# Shaping a Minibinder Against a Histidine Kinase

We began with a 66-residue minibinder whose two helices lay along a helical, largely hydrophobic face of its target, a histidine kinase from Phyllobacteriaceae, or possibly one domain of it.

The target: MKIDLGEVLDPFRRHVIDIKDALAHARYRYDGLDLILEAVSDSKVRGASQEIFAVAGEKMNVVDDMLDELYRQLSDVDRMLEAYASQRE

The starting binder: SEESEESEDSEEARAILRKMLKKASKQLDKIEAVVEKERKNNDDFDDIAKKLKSLKKLLKKLMKMI

Backbone model:
Amino acid sequence: MKIDLGEVLDPFRRHVIDIKDALAHARYRYDGLDLILEAVSDSKVRGASQEIFAVAGEKMNVVDDMLDELYRQLSDVDRMLEAYASQRE
Amino acid sequence: SEESEESEDSEEARAILRKMLKKASKQLDKIEAVVEKERKNNDDFDDIAKKLKSLKKLLKKLMKMI
């Protein structure tokens, strides 16, 4: 039978967006913690805490960049599918 | 001039799509590896790992359809 890929591709892009939303939610937690750290007067506590949050944020950025590449690859698949679908007339 | 034999599903087109999907599958595997490593120290990645498994299932389903 012919492949109806439109019904499958929409969930793909939505799942990538959902994952990026989950990353943004985690980053929101770190943004809130960074504001709290600005109020911490003990510089040793502030410095150690800032380092921990910076490392966590870097790892989230790496994953987000890798998800952006996956999204581009899926968009290429979608364009290819649209091109071949138009050949069916 | 005669029959438009625009072959409805070129086998060549399916081969190209399969290669593109395999490339995406490899990228997803790389993402899963990074997330699995990081979730050992940061449970914020647990939900992300679950969502990545769901995406992998959909990708496998698409590859079977092609």

Nothing was tested at the bench; every structure and every effect on binding was computed.

The binder's first helix ran along the target from Tyr84 to Lys59. Near the turn, binder Asn42 and Asp44 hydrogen-bonded to target Tyr30, and the second helix came back across target Leu23, Ile19, Phe12 and Val8. Each new design was compared with the best binder so far, which we will call the reference.

## 1. Ala13→Leu, Leu62→Ile, Ile66→Met

Our first entry combined Ala13→Leu, Leu62→Ile and Ile66→Met; relative to the start, predicted binding improved. Binder Leu13 kept alanine's contact with target Tyr84 and also reached Met80. Binder Ile62 still lay against target Val8 and Phe12, while the new terminal methionine lost target Ile3 and only grazed Leu5. Leucine's extra reach was a plausible cause, though never isolated. This became the reference.

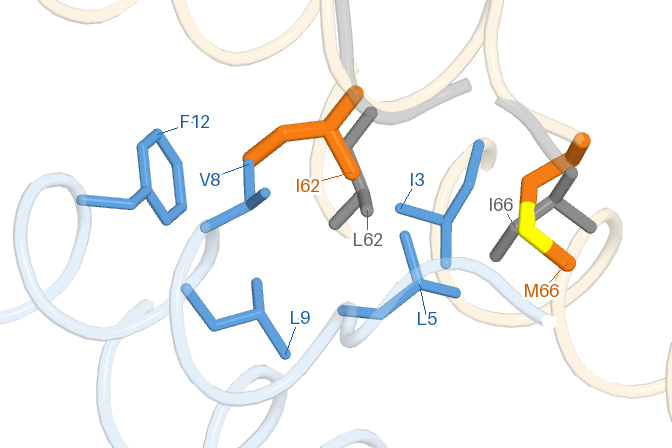
Leu62→Ile and Ile66→Met near target Ile3, Leu5, Val8 and Phe12, with old side chains gray, new ones orange and target residues blue. These views use one predicted model apiece and draw its polar contacts as dashes; only those that persist from model to model count as bonds in the text.

## 2. Leu21→Asn, Leu52→Ile, Leu58→Val, Met65→Ile

As for Leu21→Asn, Leu52→Ile, Leu58→Val and Met65→Ile, modelled binding suffered badly, and the reference stayed. The binder could not be placed reliably, leaving only the old contacts as clues. Polar asparagine probably made a poor partner for target Val77, and the three beta-branched replacements may have disturbed the helix covering target Ile19, Phe12 and Val8.

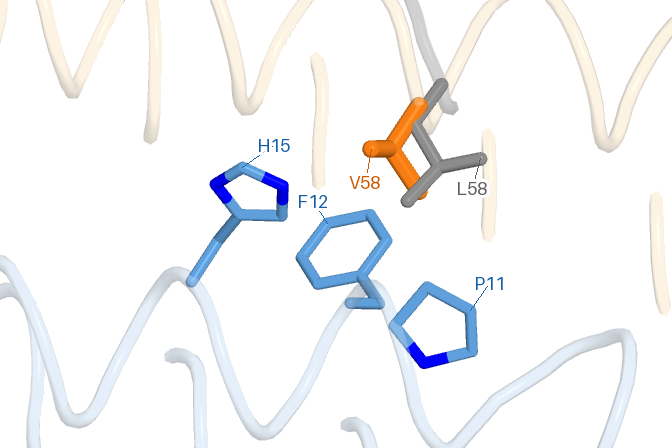
Leu58→Val beside target Pro11, Phe12 and His15.

## 3. Glu38→Asn

Predicted affinity after Glu38→Asn stood far below that of the reference, so glutamate remained. It had rested against target Lys59, whereas the mutant had no dependable bound position. Asparagine is shorter, uncharged and less comfortable in a helix, and any of those differences could have mattered beside a lysine.

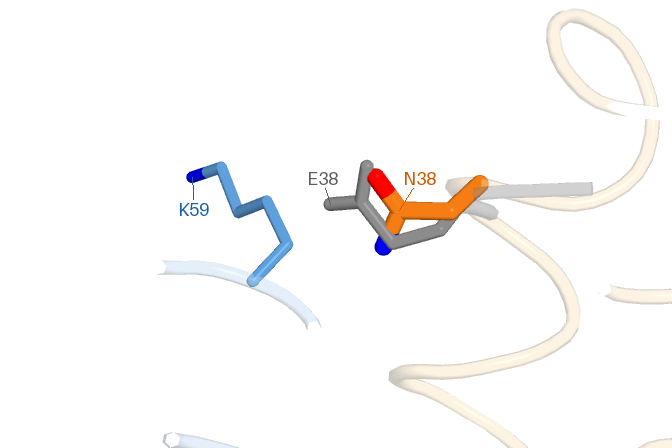
Glu38→Asn, overlaid on the earlier design's pose, with target Lys59.

## 4. Lys23→Tyr, Asp44→Glu, Leu58→Phe

The computed verdict on Lys23→Tyr, Asp44→Glu and Leu58→Phe was sharply reduced binding, and none was kept. Binder Lys23 had touched target Gln73, and binder Leu58 had covered target Pro11 and Phe12. Binder Asp44 had made a salt bridge with target Arg29 and a hydrogen bond with Tyr30. Larger side chains may have crowded these sites, but no trustworthy complex emerged to show it.

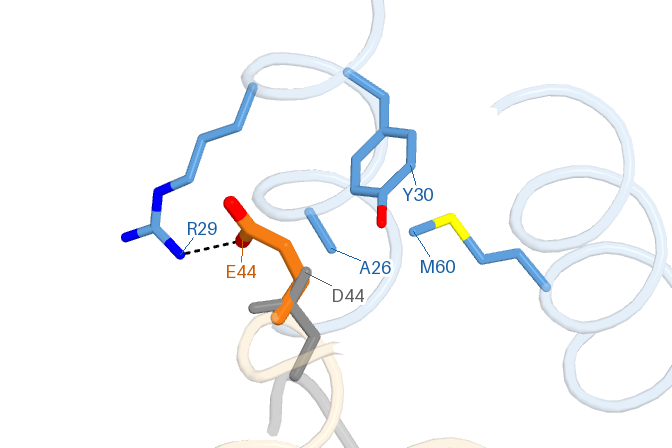
Asp44→Glu among target Ala26, Arg29, Tyr30 and Met60.

## 5. Leu13→Phe, Lys30→Phe, Ile48→Arg, Leu52→Glu

With Leu13→Phe, Lys30→Phe, Ile48→Arg and Leu52→Glu in place, the reference remained by far the better predicted binder. The mutant's placement was uncertain. Binder Ile48 and Leu52 had together covered a nonpolar patch of target Ile19, Ala22 and Leu23, where burying charges would probably be costly. The two phenylalanines could not be judged separately.

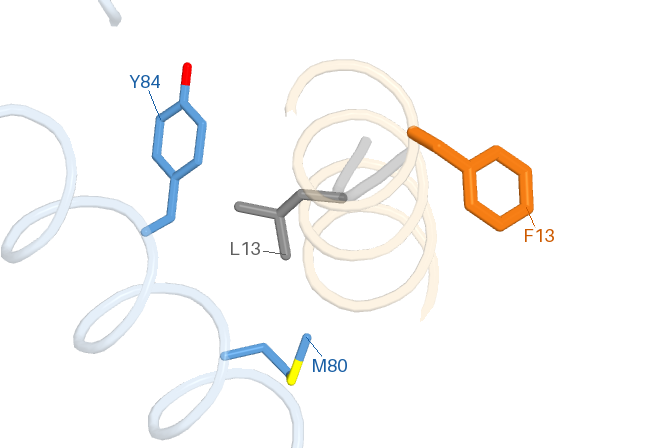
Leu13→Phe, superimposed on the earlier design's pose, with target Met80 and Tyr84.

## 6. Asp44→Trp

The next entry was Asp44→Trp; relative to the reference, predicted binding deteriorated severely, and aspartate stayed. No convincing bound arrangement was found. Tryptophan could not supply the negative charge that had paired with target Arg29, and its large ring may have fitted poorly near target Tyr30 and Met60.

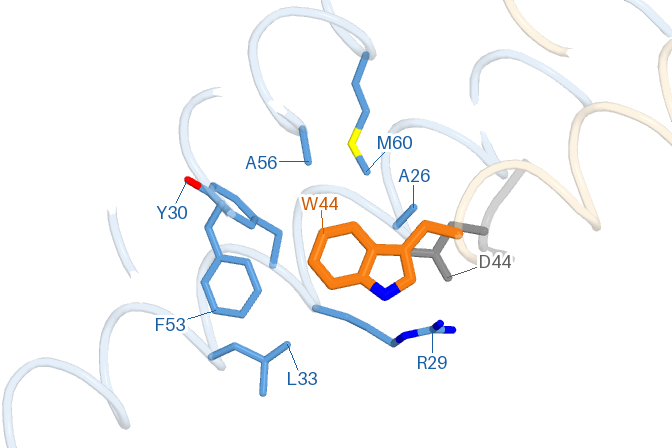
Asp44→Trp with surrounding target residues, including Arg29, Tyr30 and Met60.

## 7. Val34→Phe

On the matter of Val34→Phe, modelled binding improved. Valine had met only target Met66, while the phenyl ring spread across target Lys59, Val62, Val63 and Met66. Because this mutation came alone, it earned the credit, most likely by covering nonpolar surface beyond valine's reach. This design became the reference.

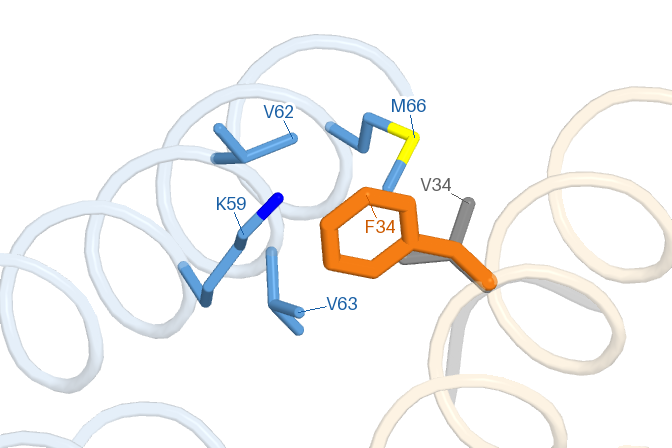
Val34→Phe with target Lys59, Val62, Val63 and Met66.

## 8. Glu6→Leu, Glu8→Ala, Ser10→Glu, Ala24→Met

Computed affinity after Glu6→Leu, Glu8→Ala, Ser10→Glu and Ala24→Met stood above that of the reference. Binder Ala24 had just brushed target Leu70 and Gln73. Methionine settled against both and extended to target Phe12 and Leu74, although binder Leu17 lost target Met80.

The other three positions made little or no contact, so filling space between the target's helices was the likeliest explanation, without being proven. All four mutations entered the new reference.

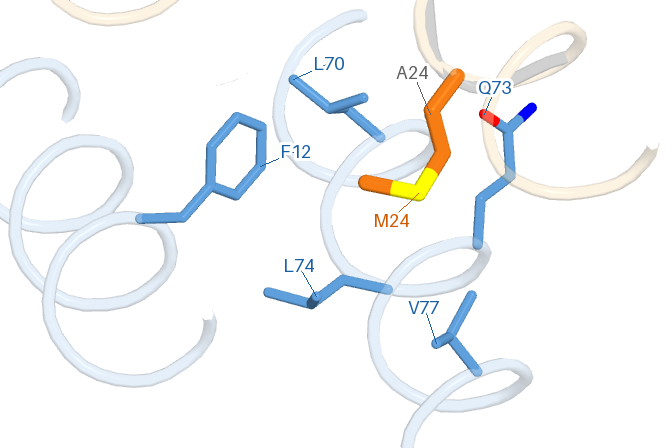
Ala24→Met among target Phe12, Leu70, Gln73, Leu74 and Val77.

## 9. Ile31→Tyr, Val35→Asp, Phe45→Met, Leu55→Tyr

The verdict on Ile31→Tyr, Val35→Asp, Phe45→Met and Leu55→Tyr was greatly reduced predicted binding, and the set was discarded. How this binder sat was unresolved, but all four original residues had supplied hydrophobic packing. Aspartate would have brought a charge against target Val63, and the tyrosines may have been too bulky or polar near target Leu67 and Val16.

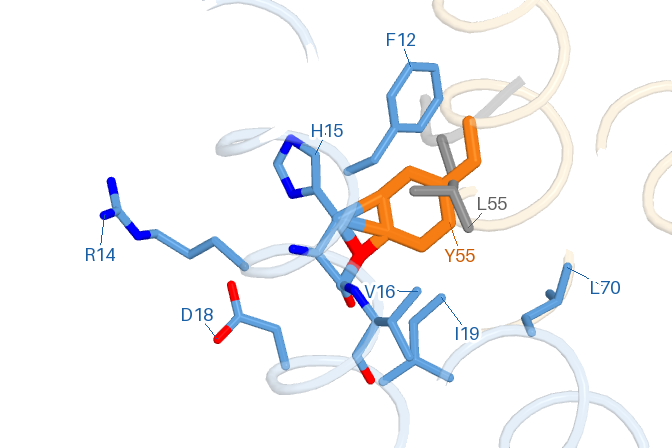
Leu55→Tyr with nearby target residues, including Phe12, His15, Val16 and Ile19.

## 10. Phe45→Ile

When Phe45→Ile went ahead, the reference was predicted to be much the better binder, and it was retained. The ring had lain against target Lys59 and Met60; with isoleucine, the binder had no reliable position. A shorter, branched side chain probably could not replace that broad surface.

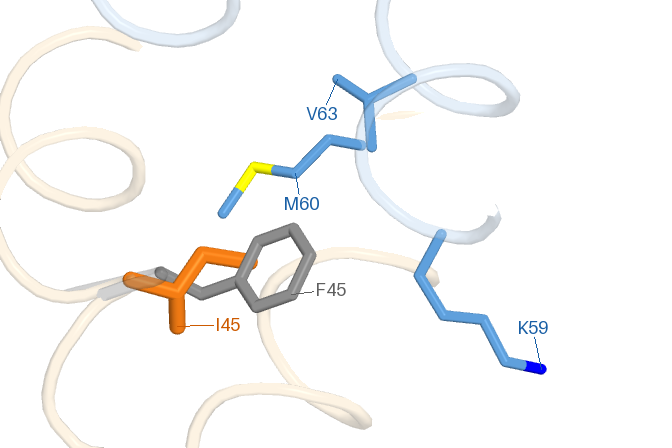
Phe45→Ile, laid onto the earlier design's pose, with target Lys59, Met60 and Val63.

## 11. Asp9→Glu, Ser25→Glu, Glu38→Asn

Then came Asp9→Glu, Ser25→Glu and Glu38→Asn; relative to the reference, computed binding deteriorated steeply, and nothing was carried forward. Binder positions 9 and 25 had lacked lasting target contacts, while binder Glu38 by now formed a salt bridge with target Lys59. The new complex was too uncertain to read, but design 3 made the asparagine the leading suspect.

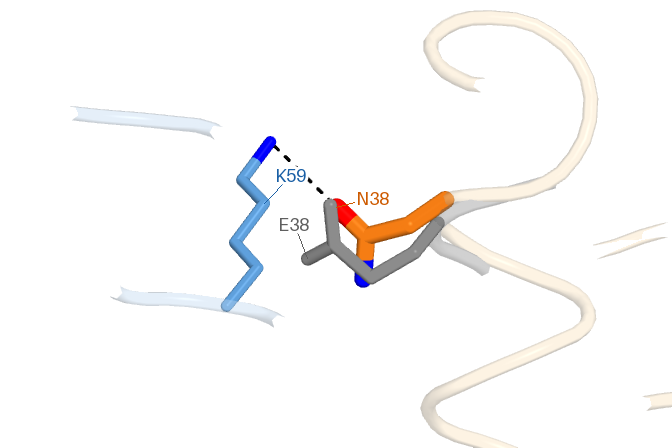
Glu38→Asn beside target Lys59.

## 12. Asp9→Glu, Glu11→Arg, Glu38→Asn

In the case of Asp9→Glu, Glu11→Arg and Glu38→Asn, predicted binding suffered heavily, leaving the reference unchanged. Binder Asn38 still touched target Lys59, but a hydrogen bond replaced the salt bridge, and binder Met65 lost target Ile3. Binder Arg11 found no steady partner. The gains, including a salt bridge from binder Glu9 to target Arg88, apparently did not compensate.

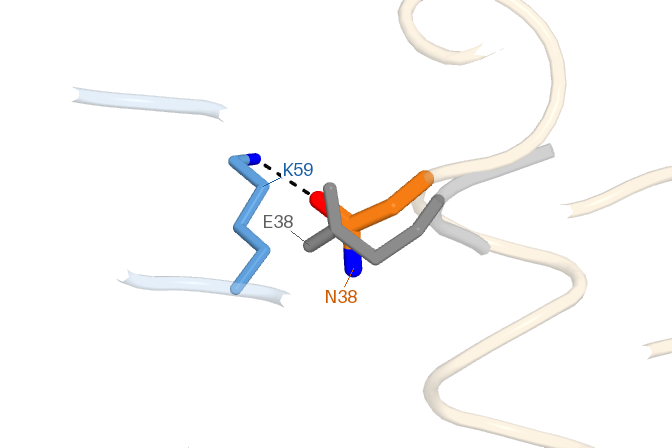
Glu38→Asn shown with target Lys59.

## 13. Phe34→Arg, Asp44→Glu, Leu55→Phe

Expected affinity after Phe34→Arg, Asp44→Glu and Leu55→Phe stood below that of the reference, which held. The arginine touched target Val62 and Met66 but gave up Lys59 and Val63. The glutamate kept the salt bridge to target Arg29 but lost the hydrogen bond to Tyr30. The new phenylalanine traded target Ile19 for Leu70, and the binder's tail lost its packing against target Ile3, Leu5 and Val8. Any of these losses could have contributed.

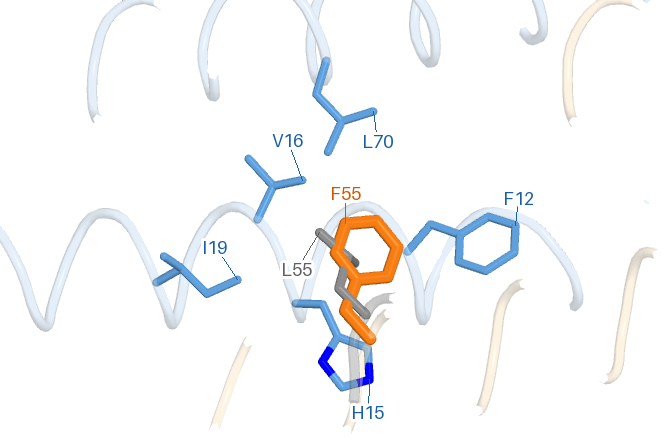
Leu55→Phe among target Phe12, His15, Val16, Ile19 and Leu70.

## 14. Glu38→Asn

The modelled verdict on Glu38→Asn, now alone on the newer reference, was much weaker binding, and it was dropped. Again the salt bridge with target Lys59 became a hydrogen bond, and extra packing by binder Asp44 and Phe45 brought no rescue. Lost charge attraction was a reasonable inference. Yet design 3 had fallen with no salt bridge to lose, so length or helix stability may also have counted.

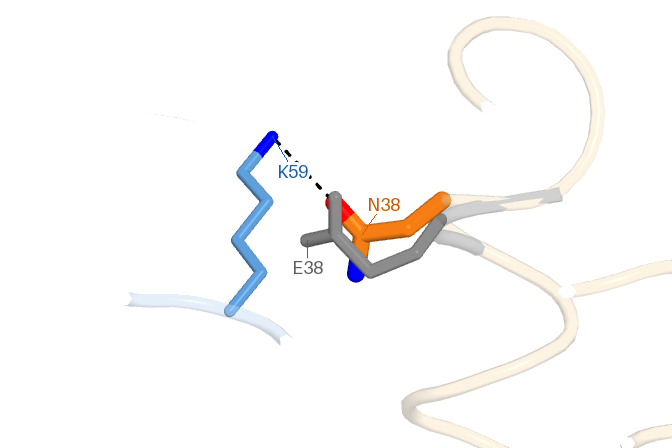
A close view of Glu38→Asn and target Lys59.

## 15. Gln27→His, Leu55→Phe, Leu58→Met

Once Gln27→His, Leu55→Phe and Leu58→Met were made, the reference remained the better predicted binder. Histidine preserved the hydrogen bond to the backbone of target Met66, and binder Met58 kept leucine's partners. Phenylalanine again exchanged target Ile19 for Leu70. Meanwhile, binder Met24 lost target Phe12, and binder Ile31 lost target Leu67 and Leu70. The ring may have displaced its neighbors, outweighing new peripheral contacts with target Tyr84 and Arg88.

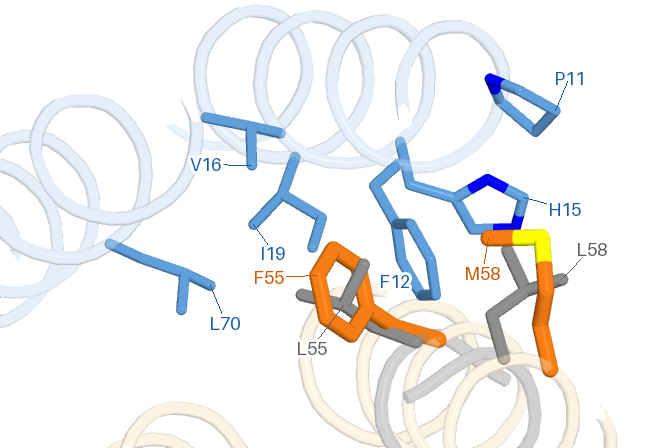
Leu55→Phe and Leu58→Met with target Pro11, Phe12, His15, Val16, Ile19 and Leu70.

## 16. Phe34→Leu, Glu36→Asn, Met65→Ala

This entry joined Phe34→Leu, Glu36→Asn and Met65→Ala; relative to the reference, predicted binding deteriorated greatly, and none was adopted. Leucine kept target Val62 and Val63 but missed Lys59, while alanine gave up target Ile3 and Val8. Binder Ile48 also lost target Ile19. Binder position 36 had no steady contact either way. Thinner packing probably hurt, though asparagine could also have weakened the helix.

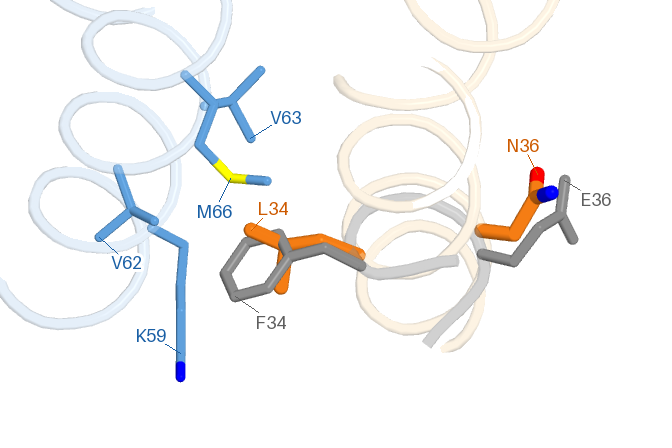
Phe34→Leu and Glu36→Asn with target Lys59, Val62, Val63 and Met66.

## What the predictions favored

The best overall was design 8, with a confidently modelled interface and far better predicted binding than the start. It carried Glu6→Leu, Glu8→Ala, Ser10→Glu, Ala13→Leu, Ala24→Met, Val34→Phe, Leu62→Ile and Ile66→Met.

Its sequence: SEESELSADEEELRAILRKMLKKMSKQLDKIEAFVEKERKNNDDFDDIAKKLKSLKKLLKKIMKMM

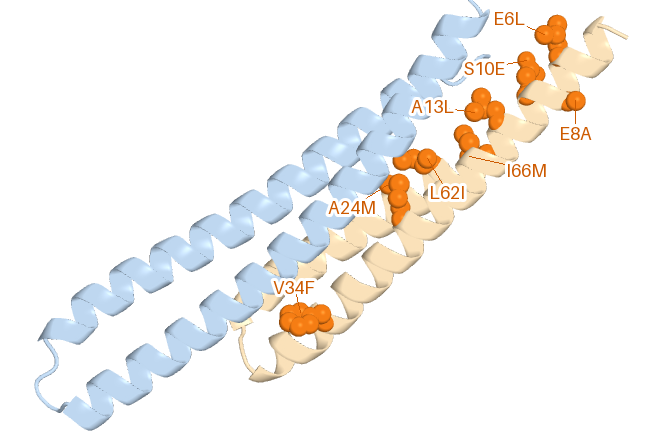
The final complex, with the target pale blue, the binder pale orange and side chains differing from the start as orange spheres.

The predictions favored a continuous hydrophobic face, with larger side chains where small ones had left room. On the binder's first helix, that meant phenylalanine at 34 over target Val62 and Val63, and probably methionine at 24 and leucine at 13, alongside the retained Met20 and Ile31. On the second, it meant binder Phe45 against target Met60, then aliphatic residues at binder 48, 52, 55, 58 and 62 and methionine at 65, covering the target from Leu23 through Phe12 to Ile3.

Near the turn, they favored two acids: binder Glu38 beside target Lys59, and binder Asp44 beside target Arg29 and Tyr30.

The clearest things to avoid in the binder, each tested alone, were asparagine at 38, tryptophan at 44 and isoleucine at 45. With less certainty, since the mutations came in groups, the predictions also disfavored charges on the hydrophobic face, aromatic rings at 55 and smaller side chains at 34 and 65.